# Nanobody mutations against a helix-turn-helix protein

The target was a DNA-binding helix-turn-helix protein from [Clostridium] leptum.

Target sequence: MKNLFGAILQELRKDHKITQKDLADILGVTSKTISNYETGSQFPDLLIIIKLAEYFDVNMDYLGGRTRISSKWETIEKGLEVNNLNLNLDDLLTLDNEDKKLIISFIKRLRKQKSYPQKNKNSI

Starting nanobody, numbered sequentially rather than by an antibody scheme: QVQLQESGGGLVQPGGSLRLSCAASGSGGSMRNVGWYRQPPGKQREWVATINTSGRTFYADSVKGRFAISRDNAKNTVYLQMNDLKPEDTAVYYCNARIGRRGSWGQGTQVTVSS

Predicted complex (target, then binder):
Amino acid sequence: MKNLFGAILQELRKDHKITQKDLADILGVTSKTISNYETGSQFPDLLIIIKLAEYFDVNMDYLGGRTRISSKWETIEKGLEVNNLNLNLDDLLTLDNEDKKLIISFIKRLRKQKSYPQKNKNSI
Amino acid sequence: QVQLQESGGGLVQPGGSLRLSCAASGSGGSMRNVGWYRQPPGKQREWVATINTSGRTFYADSVKGRFAISRDNAKNTVYLQMNDLKPEDTAVYYCNARIGRRGSWGQGTQVTVSS
């Protein structure tokens, strides 16, 4: 199995726009150790992984590469209960890819119409 | 685009206190993970403190017990209360905040603790 953890860690760090030294400071390790984590030449112990999950506010399955959903399940459930719609994750996850693409395109269109066009008139 | 604005820096005597603020402007949404970093004169930037979306806080050993990070989600603002300031706390202080999927850095605010 590929070292998905190292790639995911690097993506998280770069998305936050912090350096390996910044992350090393946070974890109490060296910049070399962070580089080794990201390349897969060294793996962190469980306590470091838990600290990363807490620091980045992501679930541990995401860090392990078992899912592409980084948000904690409680946050996702609250987001899906808007206006008592009662949409559960199983309904969303069992759609085929074409139906998922349709829903994603609809969401993108609504976001342009409602919040972002009014607050940022020059946005996409 | 989101812009972060630090404020509250200044000149203070040793033992004094300052409160830094980091506020997000623009339409990008709520700040999630927010961290304070500092760059002392002639040195590399170092991490100071972080507060995550759930309000859990993390501190560098050098500031534990003296600094406190907090958030006001209604104002989309994070604060760094700095007490018992020492000359070695002199630095430009930067906030880094995740909004959506991406982090942003502020421009920095100078803190000078004169001996």

Every structure and every verdict on binding here was computed, not measured.

1. R98E+R101L+G103L was predicted to weaken binding greatly and was discarded. In the starting binder's CDR3, Arg98 rested against target His16, Arg101 grazed target Asp15, and Gly103 formed a backbone-to-backbone hydrogen bond with that aspartate. The mutant could not be placed reliably on the target. A new carboxylate near Asp15 may have been repelled, but no single mutation could be blamed.

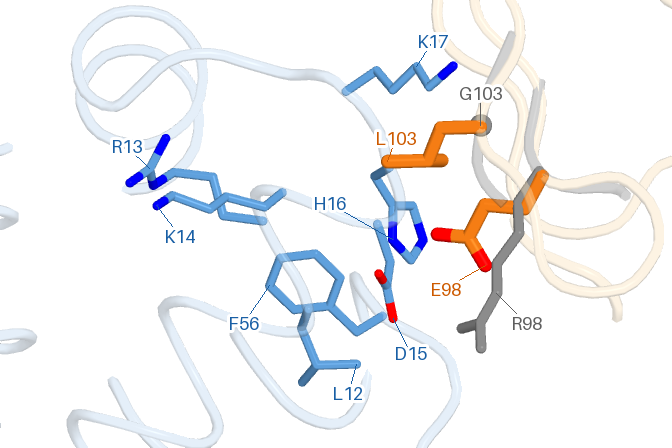
G103L and R98E, overlaid on the earlier design's pose near target Asp15, His16 and Lys17, with old side chains gray, new ones orange and target residues blue. Each close-up shows one of several predicted models, with close polar atoms joined by dashes; the text follows the consensus of the predictions, so the two can differ.

2. S27I left predicted binding about the same and was not kept. Neither serine nor isoleucine at this CDR1 position made a lasting contact with the target. Elsewhere, binder Arg102 gained a salt bridge to target Asp15, without evident benefit.

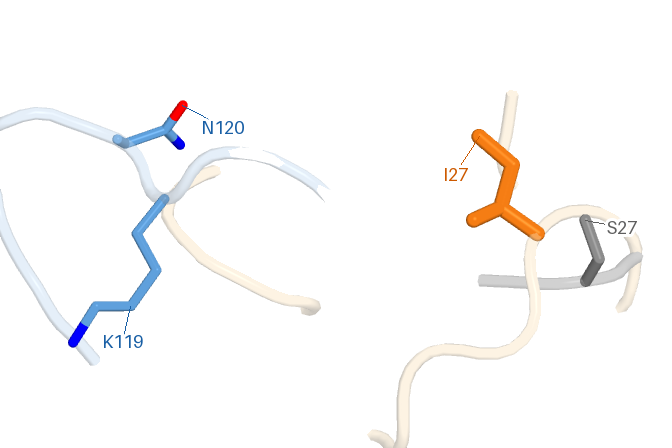
S27I, with target Lys119 and Asn120.

3. G103Q made the nanobody less likely to bind, by the model, and was dropped. Glutamine lay against target His16 and made a backbone hydrogen bond to target Lys17, but glycine's bond to target Asp15 was gone. The contacts of this long polar residue apparently did not repay the cost of accommodating it.

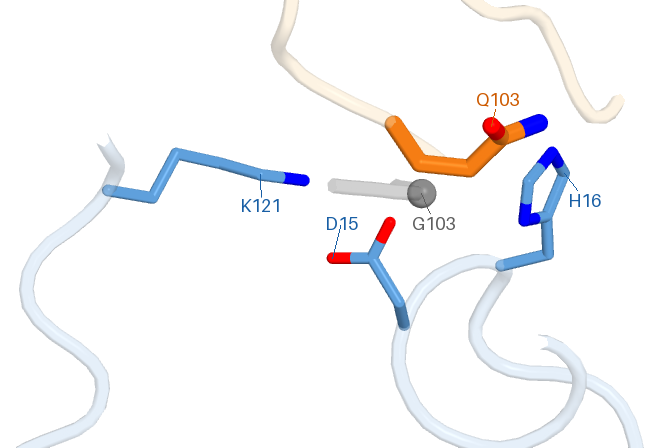
G103Q, with target Asp15, His16 and Lys121.

4. The predicted effect of R98K+R102Y+G103V was neutral, so the starting design stood. In CDR3, Lys98 only brushed target Asp15 and His16, and Tyr102 had no stable partner. Val103 gave up glycine's bond to Asp15 but packed against target His16 and Lys17, with a backbone hydrogen bond to the latter. Binder Thr50 replaced Tyr37 as a hydrogen-bond partner of target Tyr55. Glycine was thus dispensable in this combination, perhaps because compact, nonpolar valine fitted better than glutamine.

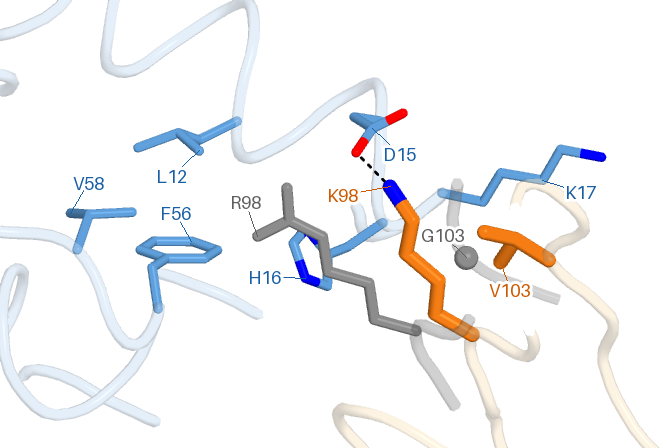
G103V and R98K, with target residues including Asp15, His16, Lys17 and Phe56.

5. T53I made no appreciable difference to predicted binding and was set aside. Thr53 in CDR2 had hydrogen-bonded to target Asp57, whereas isoleucine, lacking a hydroxyl, made only glancing contact. The bond was probably worth little, as is common where water can replace a polar partner.

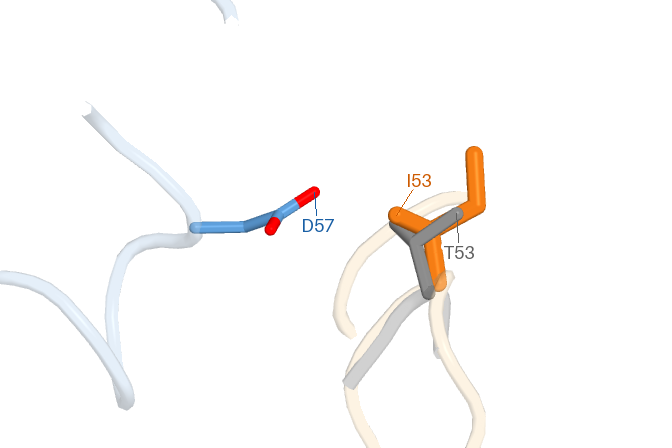
T53I, with target Asp57.

6. With R98S, the nanobody was about as likely to bind, by the model, and the mutation was not retained. Serine scarcely reached target His16, against which arginine had packed. This suggested that arginine's contact was either worth little or offset by the cost of confining a long, charged side chain.

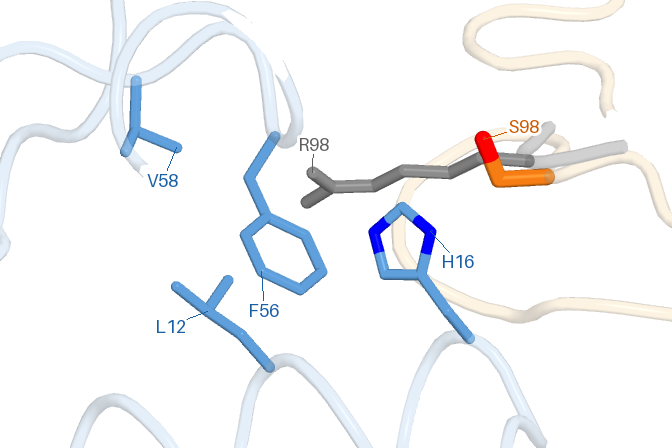
R98S, with target Leu12, His16, Phe56 and Val58.

7. N96E was predicted to weaken binding and was rejected. Asn96 in CDR3 had hydrogen-bonded to the backbone of target His16, while glutamate leaned on target Ile18 instead. An amide can donate a hydrogen bond and a charged carboxylate cannot, so the mutant probably suffered from losing that bond and placing a charge against a nonpolar residue.

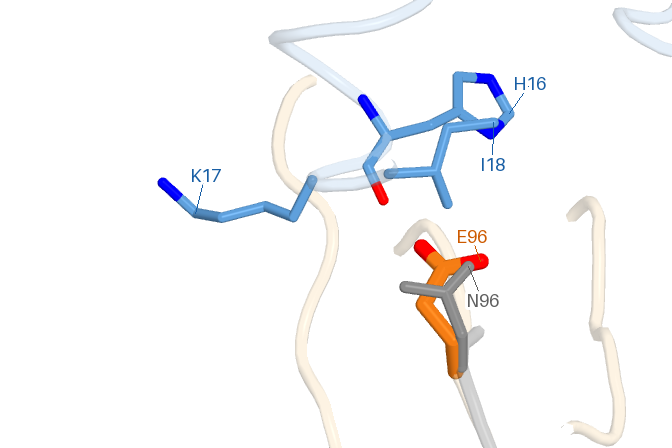
N96E, with target His16, Lys17 and Ile18.

8. R56H had essentially no predicted effect and was not adopted. Arg56 in CDR2 had lain along target Glu54 and formed a salt bridge with it, whereas histidine hardly touched it. The ion pair seemed to add little, possibly because its attraction was balanced by the cost of stripping water from both charges.

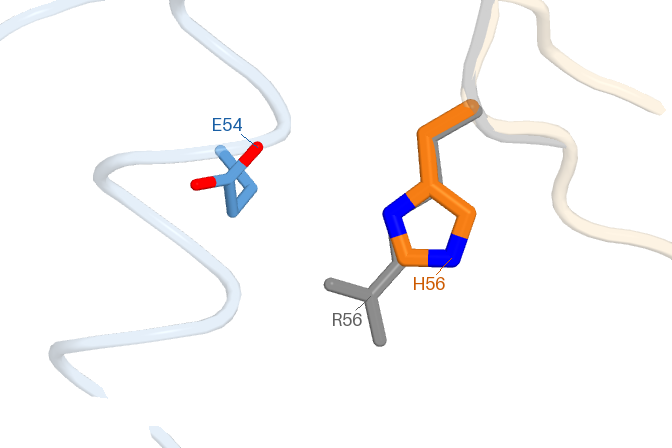
R56H, with target Glu54.

9. For N52L+N96R+R102V, the predicted effect was strongly negative, and the mutant was discarded. Binder Asn52 and Asn96 had hydrogen-bonded to the target backbone at Glu54 and His16, respectively, while Arg102 had skimmed target Asp15. No dependable bound arrangement emerged for the mutant. Replacing Asn96 was a plausible cause, given N96E, but this mutant could not separate the three mutations.

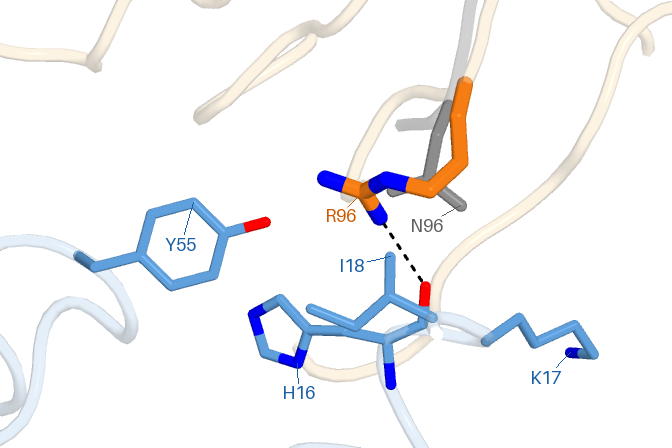
N96R, with target His16, Lys17, Ile18 and Tyr55.

10. R101N was predicted neither to strengthen nor to weaken binding, and was not kept. This CDR3 position lost its faint contact with target Asp15, which formed a salt bridge with binder Arg98 instead. Framework residues Gln44 and Arg45 also lost their contacts with target Lys21. These shifts were apparently minor or cancelled out.

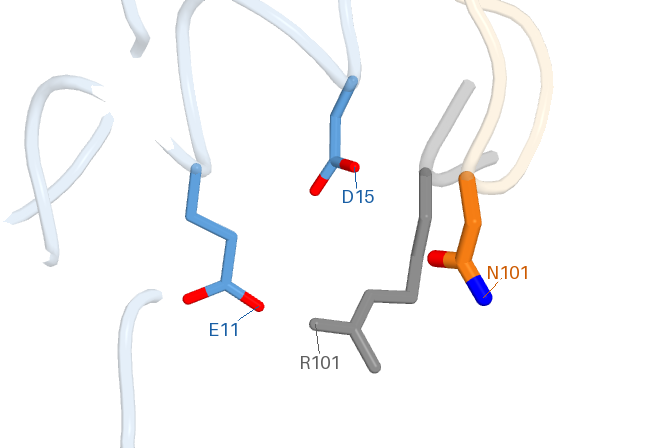
R101N, with target Glu11 and Asp15.

11. R102G left the modelled likelihood of binding much as it was, and was passed over. Arginine and glycine both made only marginal contact with target Asp15, suggesting that this CDR3 side chain contributed little.

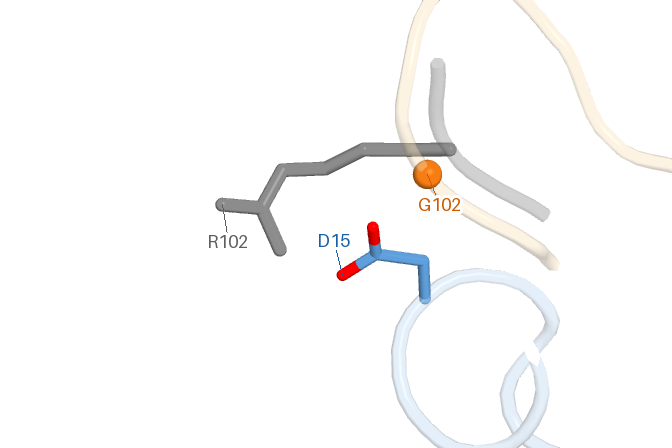
R102G, with target Asp15.

12. R56K was neutral in its predicted effect, leaving the starting nanobody as the best design so far. Lysine preserved the positive charge, the packing and the salt bridge with target Glu54. New hydrogen bonds from binder Asn33 to target His16, and from binder Arg98 to the backbone of target Phe56, brought no clear advantage.

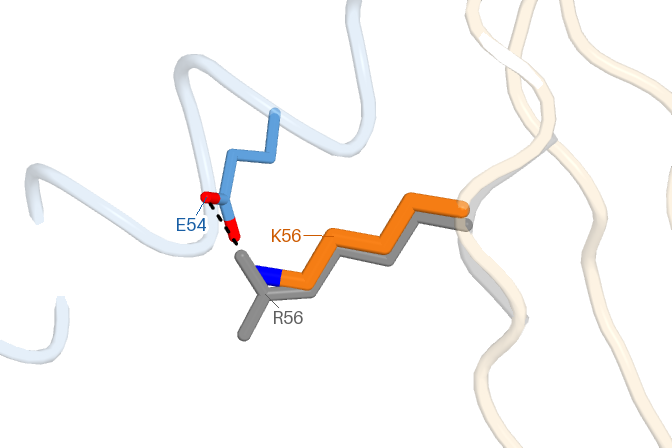
R56K, with target Glu54.

13. N52L was predicted to strengthen binding, and this mutant became the best design so far. Asn52 in CDR2 had hydrogen-bonded to the backbone of target Glu54, whereas leucine nestled against both Glu54 and Tyr55. Covering the aromatic ring and the glutamate's methylene groups probably repaid the lost bond. Binder Arg98 also gained a hydrogen bond to the backbone of target Phe56, while binder Tyr37 lost its bond to Tyr55 and binder Phe58 its packing against Glu54. In hindsight, leucine alone was unlikely to explain the ninth mutant's result.

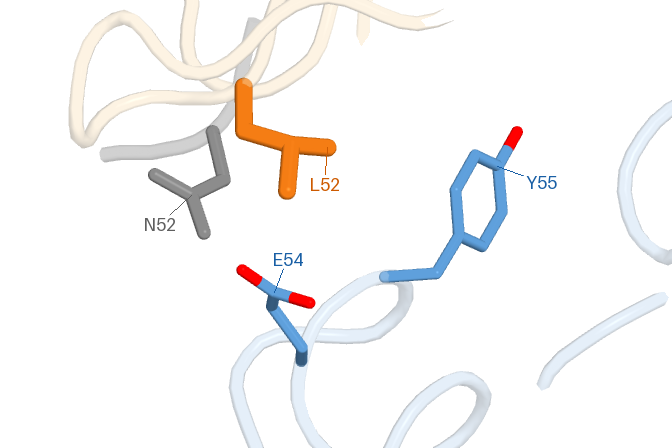
N52L, with target Glu54 and Tyr55.

14. Adding R98V made the nanobody more likely to bind, by the model, and it was carried forward with N52L. Valine stayed packed against target His16 but gave up arginine's hydrogen bond to the backbone of target Phe56. Lysine and serine, tried in neutral mutants of the starting design, had barely reached the histidine. Valine may have helped by holding that contact without a flexible, charged side chain.

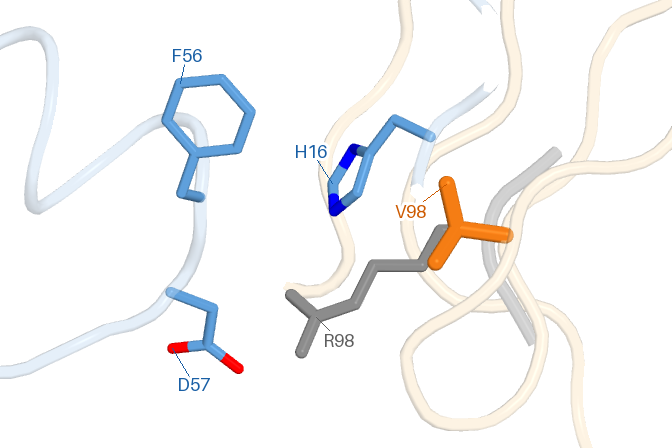
R98V, with target His16, Phe56 and Asp57.

15. T50N+R56S+F58N had a positive predicted effect, and all three CDR2 mutations joined the best design so far. Binder Ser56 hydrogen-bonded to target Glu54 in place of arginine's packing and salt bridge. Asn50, like threonine before it, only grazed target Ile26 and Tyr55, and Asn58 lost phenylalanine's slight contact with Ile26. Elsewhere, binder Asn33 settled against Tyr55, and binder Gln44 and Arg45 engaged target Lys21. Smaller side chains at 56 and 58 may have let the nanobody seat better, although no mutation could be credited individually.

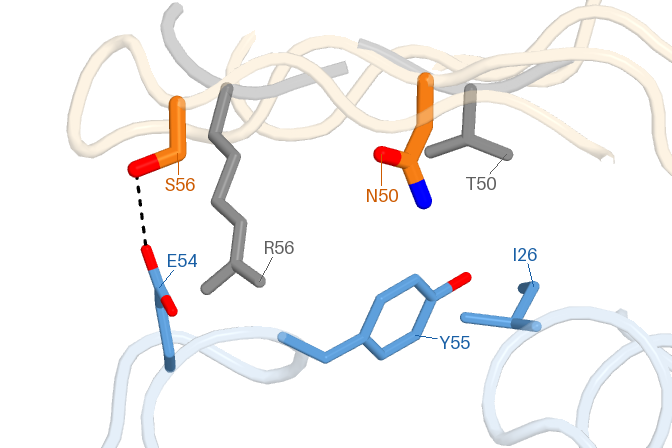
R56S and T50N, with target Ile26, Glu54 and Tyr55.

16. N50T+L52F+R102Q was predicted to weaken binding sharply and was rejected. Binder Phe52 still lay against target Glu54 and Tyr55, and Thr50 brushed Tyr55. Gln102 replaced arginine's like-charge approach to target Lys17 with a hydrogen bond, seemingly a favorable exchange. Binder Thr53 traded packing for a hydrogen bond with target Asp57, but binder Asn33 lost its packing against Tyr55, and binder Ser54 its hydrogen bond to target Glu54. The bulkier ring may have displaced its neighbors, though the contacts did not fully explain so large a loss or identify the mutation responsible.

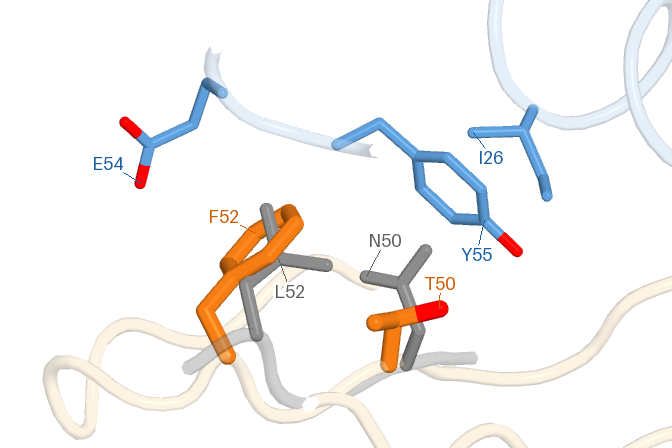
L52F and N50T, with target Ile26, Glu54 and Tyr55.

The best design overall was the fifteenth mutant, which carried T50N+N52L+R56S+F58N+R98V. By the model, it was far more likely to bind than the starting nanobody, and its interface was predicted with confidence.

Final sequence: QVQLQESGGGLVQPGGSLRLSCAASGSGGSMRNVGWYRQPPGKQREWVANILTSGSTNYADSVKGRFAISRDNAKNTVYLQMNDLKPEDTAVYYCNAVIGRRGSWGQGTQVTVSS

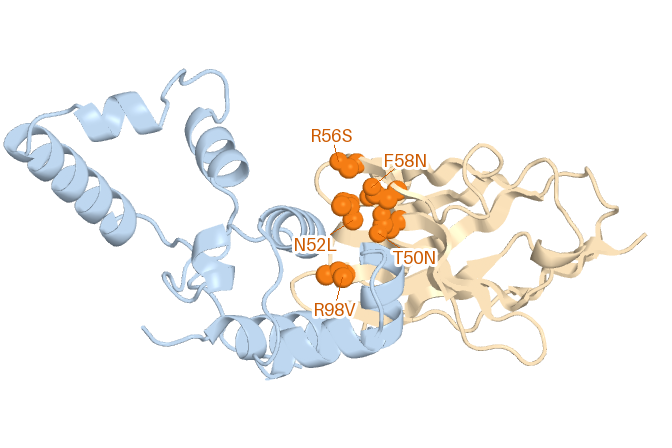
The whole final complex, with the target pale blue, the binder pale orange and the side chains that differ from the start as orange spheres.

Against this target, the predictions favored a binder that combined polar anchors with modest aliphatic packing. The framework, never mutated, supplied much of the interface: Gln44 and Arg45 met target Lys21, Tyr37 and Arg45 met Asp22, Trp47 covered Asp25 and Ile26, and Trp105 bonded to the backbone of Lys17. In CDR1, Arg32 paired with target Asp57 and Asn33 held target Tyr55.

Among the binder positions varied, the predictions favored leucine at 52 against target Glu54 and Tyr55, valine at 98 against target His16, and a neutral amide at 96 to bond with that histidine's backbone. Small polar residues at 50, 56 and 58 were favored as a group, and positive charge was dispensable at 56, 98, 101 and 102 despite the acidic target residues nearby. The predictions argued against glutamate at 96 and glutamine at 103. With less certainty, because they appeared only in combinations, they also cautioned against arginine at 96, glutamate at 98, leucine at 103 and phenylalanine at 52.